Researcher: The target is a DUF1289 domain-containing protein from Azospirillaceae.

Target sequence: MKASADTSSPCVKRCGFEGGLCRGCLRTRAEVKGWKQLPDERKAEINARVRTEIAAVAGVREMRKLDKRIRKLEAKLEALRDKRAAIAGTSADARIRLVAG

Starting nanobody, numbered sequentially along the chain: QVQLVESGGGLVQAGDSLTLSCAASGRTIIIPFVGWFRQHPGKEREFVASILWSDGTTYYADSVKGRFTISRDDVKNMVYLQMNSLKPEDTAVYYCAAKGFYDDDDDDDYKNYWGQGTQVTVSS

This is the structural model for those sequences.
Amino acid sequence: MKASADTSSPCVKRCGFEGGLCRGCLRTRAEVKGWKQLPDERKAEINARVRTEIAAVAGVREMRKLDKRIRKLEAKLEALRDKRAAIAGTSADARIRLVAG
Amino acid sequence: QVQLVESGGGLVQAGDSLTLSCAASGRTIIIPFVGWFRQHPGKEREFVASILWSDGTTYYADSVKGRFTISRDDVKNMVYLQMNSLKPEDTAVYYCAAKGFYDDDDDDDYKNYWGQGTQVTVSS
């Protein structure tokens, strides 16, 4: 199967490098500097890698957001259950006193 | 503080094999992919290989295809670079790199993490 012909620049305007890797597009500094001179086959190979890696990062980010939201809702549910139980215990105590009294 | 730590470098002869390892130390992070990069004397770092953690998809630079294999061990949380049929032109400092998130961090910020590097020297 022929490789994708995606030769477009993957730049996302988040320029900057951490240890030689672009923070936004995940290309190395050399790949960015030499981009225009690369053969189309090489551009397509780099794009296949970086677009997949960018999508993987985005997927993890979304999973973290969902997990955080779930944890918040679980804590709220637990707090509500505790509150309900405390009221039920108070009502049981009141019934005991009434019967005793 | 998170650090990636490479190990397994050394001096070998042309035609030999060598295995590099990458481990995360410190605080737990969520890593969507891990990559190996190398820096030849006087040159910028270049891509060697990478692996996606989720499904194990791998990518290789043309110069190492068929000779190098990246793999992972989910139990040990380790990434390996098996280097076969080494050539003098493979001589470089090899770096493990990842983009990741802190496990317990509710910040959306993600960062590129790099190891300190391990020297591989291939004599003719």

Modeller: All structures and effects on binding here are computed predictions, with no experimental measurement behind them.

Researcher: The first candidate is F33N. In the binder's CDR1, Phe33 packs against the target's Leu26, Glu53 and Val57. What happens with asparagine?

Modeller: Predicted affinity decreases, and no reliable binding pose emerges. A small polar amide probably cannot replace the ring's cover over the target's leucine and valine.

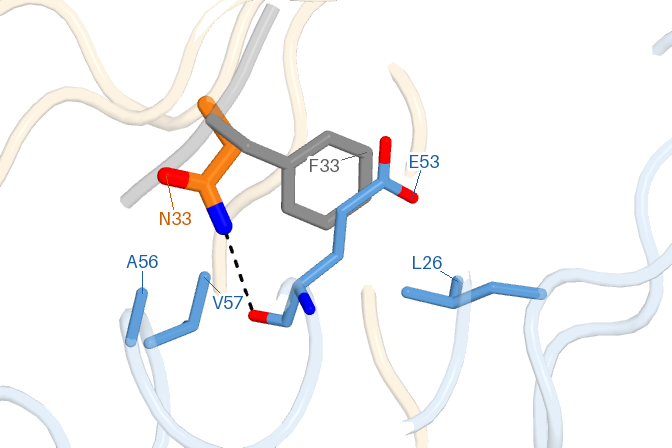
Close-up of F33N with target Leu26, Glu53, Ala56 and Val57, showing the old side chain in gray, the new one in orange and target residues in blue. Throughout, dashed lines are the polar contacts of just the one model drawn; the text goes by what most predictions agree on, which may be fewer bonds.

Researcher: What about D108T in CDR3, where Asp108 rests against the target's Lys65?

Modeller: It is predicted to be neutral. Threonine keeps that contact, and its backbone hydrogen-bonds to target Arg61. Binder Asp105 and Asp109 gain salt bridges to Arg64 and Arg61, so neighbouring acids may compensate for the removed charge.

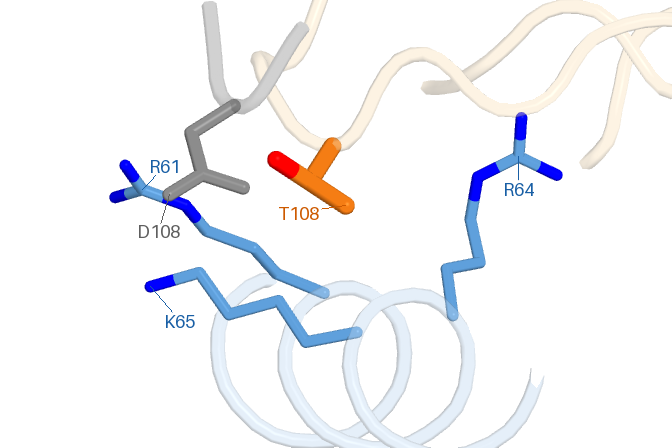
D108T with target Arg61, Arg64 and Lys65.

Researcher: And D108E, replacing the same aspartate beside target Lys65 with a longer acid?

Modeller: Predicted affinity is essentially unchanged. Glutamate only grazes target Arg61, and a few hydrogen bonds elsewhere shift or disappear. The side chain at this position seems to matter little.

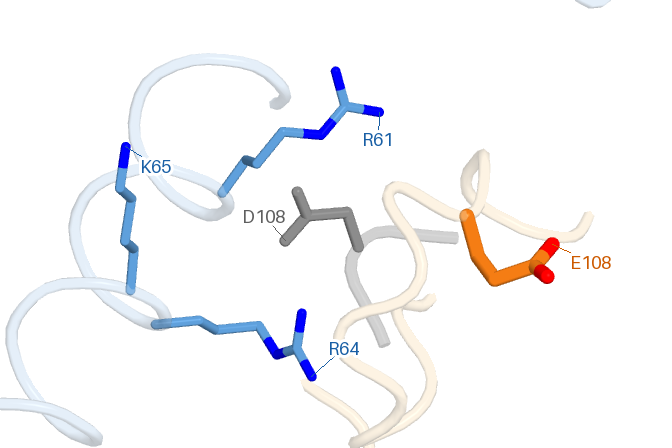
D108E with target Arg61, Arg64 and Lys65.

Researcher: Next door, Asp107 hydrogen-bonds through its backbone to the target's Arg64. How does D107Y fare?

Modeller: It comes out about level in the prediction. The bond is gone and tyrosine hardly reaches Arg64, suggesting that this link is dispensable.

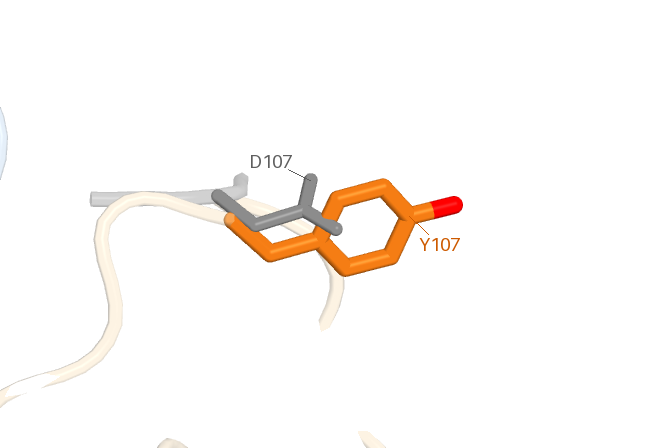
D107Y, with no target residue close enough to be drawn.

Researcher: F33P puts proline in place of the ring that lies on target Leu26, Glu53 and Val57. What follows?

Modeller: The mutation is predicted to be deleterious, leaving the complex without a dependable pose. Proline is nonpolar, but it likely lacks the reach of phenylalanine and may also distort the backbone.

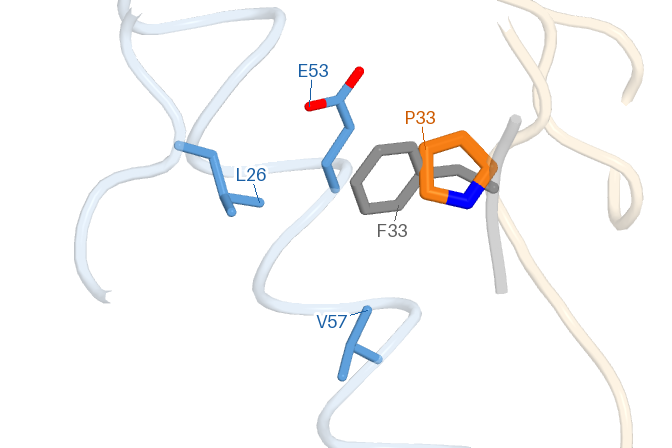
F33P with target Leu26, Glu53 and Val57.

Researcher: In CDR3, the backbone of Tyr102 hydrogen-bonds to target Arg64. What does Y102D do?

Modeller: Predicted affinity holds steady. Aspartate makes the same bond, as is plausible for a contact that uses only the main chain.

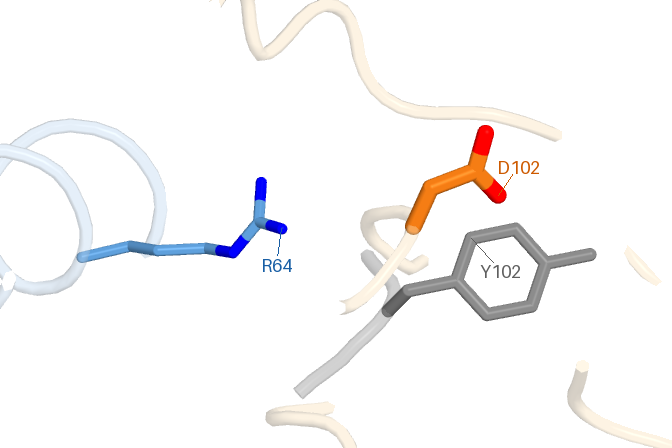
Y102D with target Arg64.

Researcher: Further along that loop, Tyr110 packs against the target's Val57. What about Y110D?

Modeller: The prediction is neutral. Aspartate forms salt bridges with target Arg14 and Arg61 in place of the packing. Meanwhile, the salt bridges from binder Glu44 to target Lys33 and binder Lys65 to target Glu45 disappear, as does Asp107's backbone bond. Gains and losses may cancel.

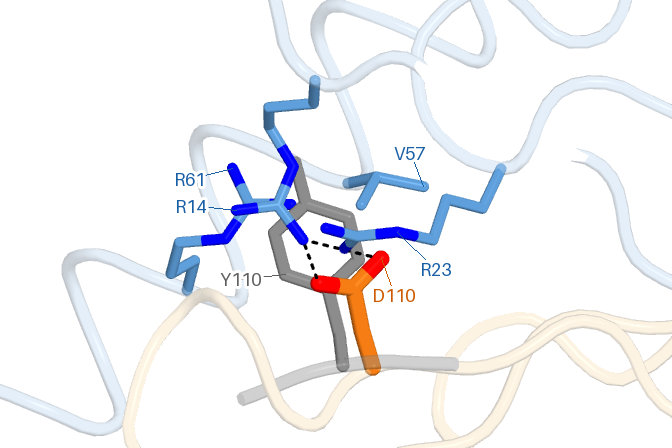
Y110D with target Arg14, Arg23, Val57 and Arg61.

Researcher: F33K gives a long, positive side chain to the position facing target Leu26, Glu53 and Val57. How does it compare?

Modeller: It comes out behind in the prediction, with no trustworthy pose. Lysine could in principle pair with Glu53, but together with asparagine and proline, it suggests that this site needs a broad hydrophobic side chain.

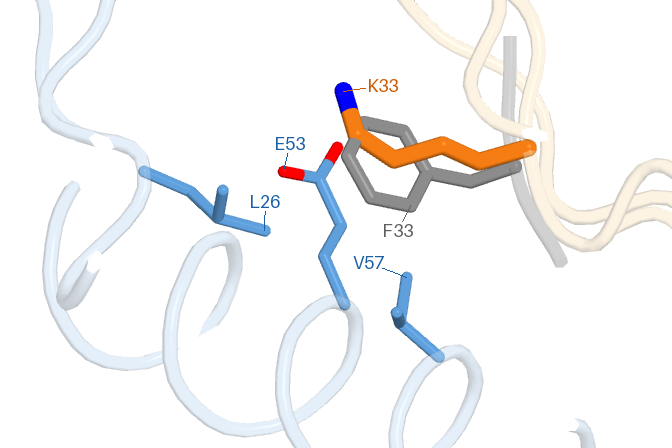
F33K with target Leu26, Glu53 and Val57.

Researcher: In CDR2, Leu52 lies against the target's Thr52 and Glu53. What is the effect of L52S?

Modeller: Predicted affinity decreases, and the binder's placement becomes uncertain. Serine may be too small and polar to cover this part of the helix, or to support the binder's own loop.

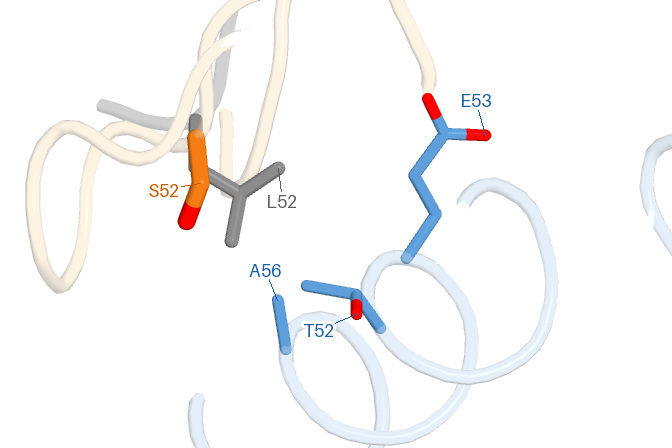
L52S with target Thr52, Glu53 and Ala56.

Researcher: Pro32 in CDR1 sits on target Ala56, Val57 and Val60. What does P32V give?

Modeller: Predicted affinity increases, making this the best design so far. Valine touches the same residues. Elsewhere, binder Leu52 loses its packing on Thr52, Tyr59 its bond to the Ala48 backbone, and Lys99 its packing on Leu26, so the contacts do not explain the gain. A branched side chain or a freer backbone may suit this nonpolar helix face better.

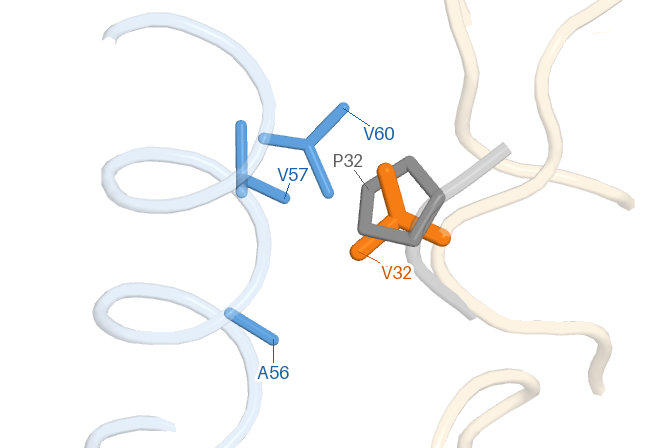
P32V with target Ala56, Val57 and Val60.

Researcher: With Val32 in place, the next candidate is F101D. This CDR3 phenylalanine covers target Val57, Val60, Arg61 and Arg64.

Modeller: It is predicted to be neutral, so phenylalanine stays. Aspartate makes a salt bridge with Arg64, and binder Lys99 gains contacts with Arg23, Leu26 and Val57, while Asp108 and Tyr110 lose contacts. Where valines meet arginines, charge pairing can apparently stand in for packing.

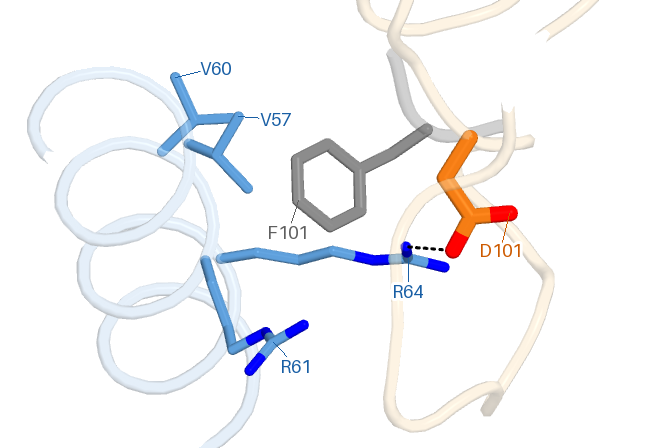
F101D with target Val57, Val60, Arg61 and Arg64.

Researcher: Ile30 in CDR1 now only brushes target Val60 and Arg64. How about I30V?

Modeller: There is no appreciable change in predicted affinity. Valine brushes the same residues, so trimming a carbon at this edge probably costs little.

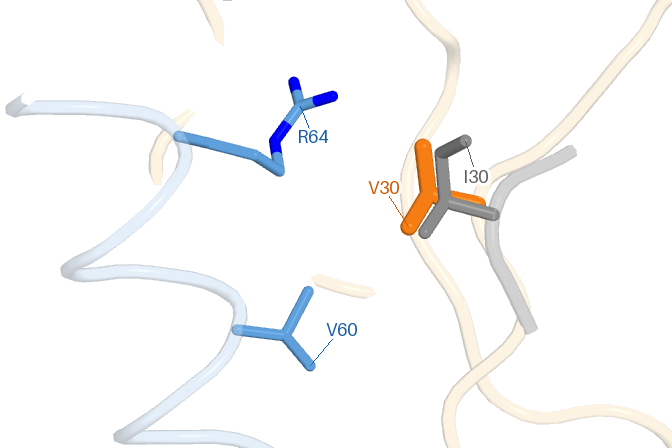
I30V with target Val60 and Arg64.

Researcher: Ser50 in CDR2 hydrogen-bonds to the target's Glu53. What happens with S50D?

Modeller: Predicted affinity decreases sharply, and no convincing pose remains. Aspartate likely removes a hydrogen-bond donor and sets one negative charge against another, even with target Arg49 nearby.

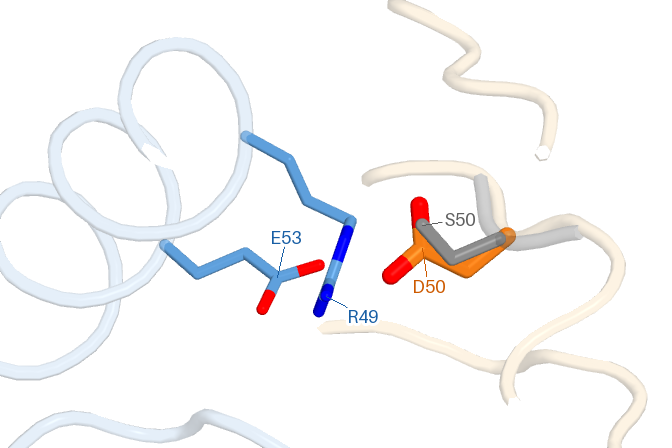
S50D with target Arg49 and Glu53.

Researcher: Lys99 in CDR3 is in marginal contact with target Leu26. What does K99F do?

Modeller: It comes out ahead in the prediction and joins Val32 in the best design so far. Phenylalanine packs against target Leu21. Binder Tyr110 gains packing and a backbone hydrogen bond with Arg23, and Asp108 settles against Arg61. An uncharged, hydrophobic residue probably suits these leucines better than lysine does.

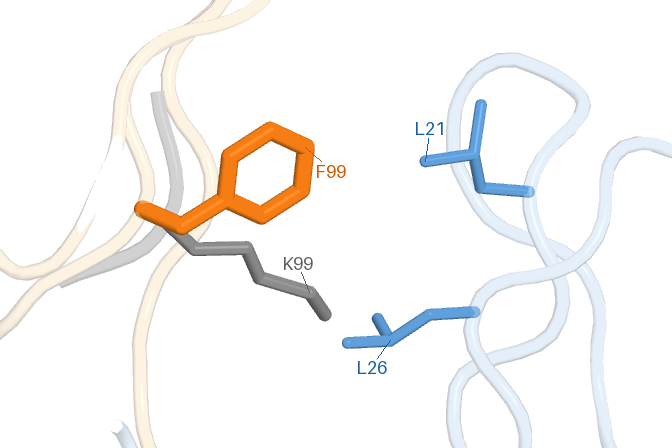
K99F with target Leu21 and Leu26.

Researcher: In that design, CDR3's Asn112 packs against target Glu18 and hydrogen-bonds to Arg23. What about N112I?

Modeller: The mutation is predicted to be beneficial and is carried forward. Isoleucine keeps the Glu18 contact and gives up the hydrogen bond, while binder Phe99 now also reaches Leu26. Better nonpolar packing in this area may outweigh the lost bond.

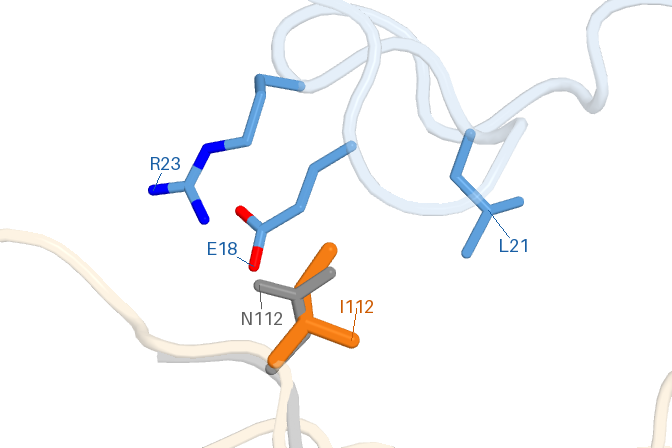
N112I with target Glu18, Leu21 and Arg23.

Researcher: Asp103 in CDR3 has no consistent contact with the target. How does D103N fare?

Modeller: Predicted affinity stays about the same. Asparagine just skims target Arg64, so this position probably contributes little with or without its charge.

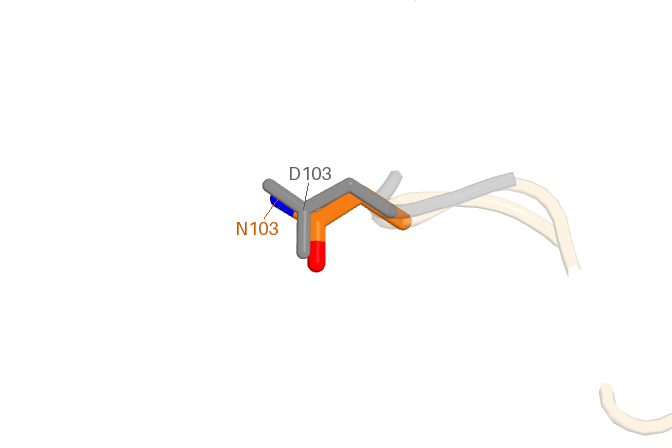
D103N, with no target residue close enough to be drawn.

Researcher: What does Y102D do alongside Val32, Phe99 and Ile112? Tyr102 still has its backbone bond to target Arg64.

Modeller: Here too it is predicted to be neutral. The bond persists with aspartate, supporting the idea that the side chain is incidental.

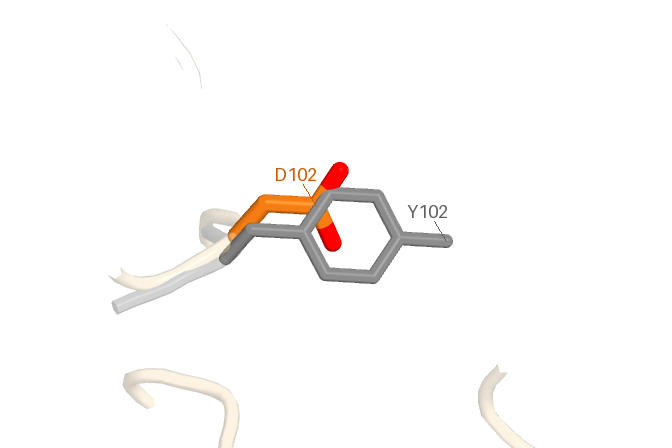
Y102D, with no target residue close enough to be drawn.

Researcher: Phe99 packs against target Leu21 and Leu26. What happens with F99V?

Modeller: It comes out roughly even in the prediction, so phenylalanine is retained. Valine leaves the leucines and only lightly touches Val57. Binder Ile112 takes up packing on Leu21 and Trp114 bonds to the Glu18 backbone, while Phe33 loses Val57. With Ile112 present, the ring seems unnecessary, and the earlier gain may owe much to replacing lysine with something nonpolar.

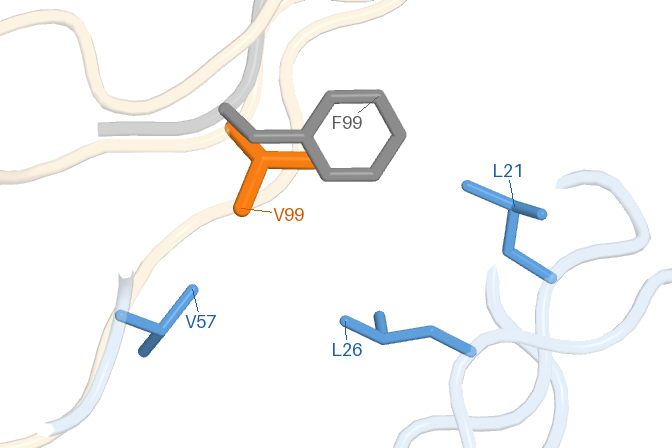
F99V with target Leu21, Leu26 and Val57.

Researcher: Which design is best overall?

Modeller: The one carrying P32V+K99F+N112I. It comes out far ahead of the start in the prediction, although confidence in its modelled interface is only moderate.

Final sequence: QVQLVESGGGLVQAGDSLTLSCAASGRTIIIVFVGWFRQHPGKEREFVASILWSDGTTYYADSVKGRFTISRDDVKNMVYLQMNSLKPEDTAVYYCAAFGFYDDDDDDDYKIYWGQGTQVTVSS

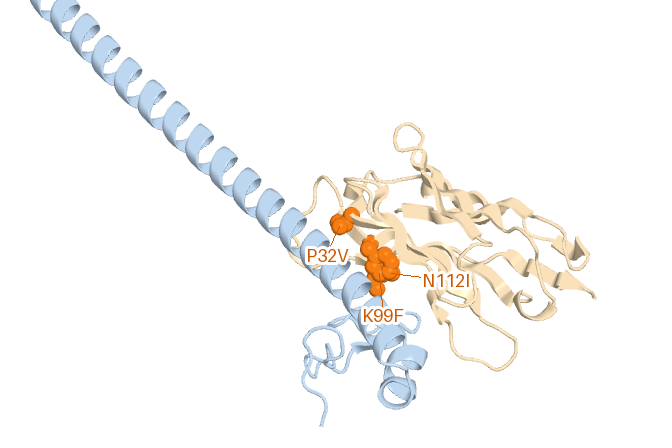
The whole final complex, with the target in pale blue, the binder in pale orange and side chains that differ from the start as orange spheres.

Researcher: What does this target want from a binder?

Modeller: The predictions favor hydrophobic cover over the target's Leu21, Leu26, Ala56, Val57 and Val60. On the binder, that means phenylalanine at 33, valine at 32, a nonpolar residue such as phenylalanine or valine at 99, and isoleucine at 112 beside target Glu18. They also favor keeping Ser50 as a small hydrogen-bond donor to target Glu53. Leucine is preferred to serine at 52, though it makes no steady contact in the final model, so its role is uncertain.

The binder's framework also takes part, with Phe37 and Trp114 on target Leu21, Phe47 on Arg49, and salt bridges from Glu44, Asp62 and Lys65, but no candidate tests those positions. The acidic stretch of CDR3 faces the target's Arg61, Arg64, Lys65 and Lys68. Single substitutions in and around it leave predicted affinity about the same, even when they add salt bridges.

Above all, the predictions argue against an acid at binder position 50. They also disfavor asparagine, proline or lysine at 33, and lysine beside the target's leucines at 99.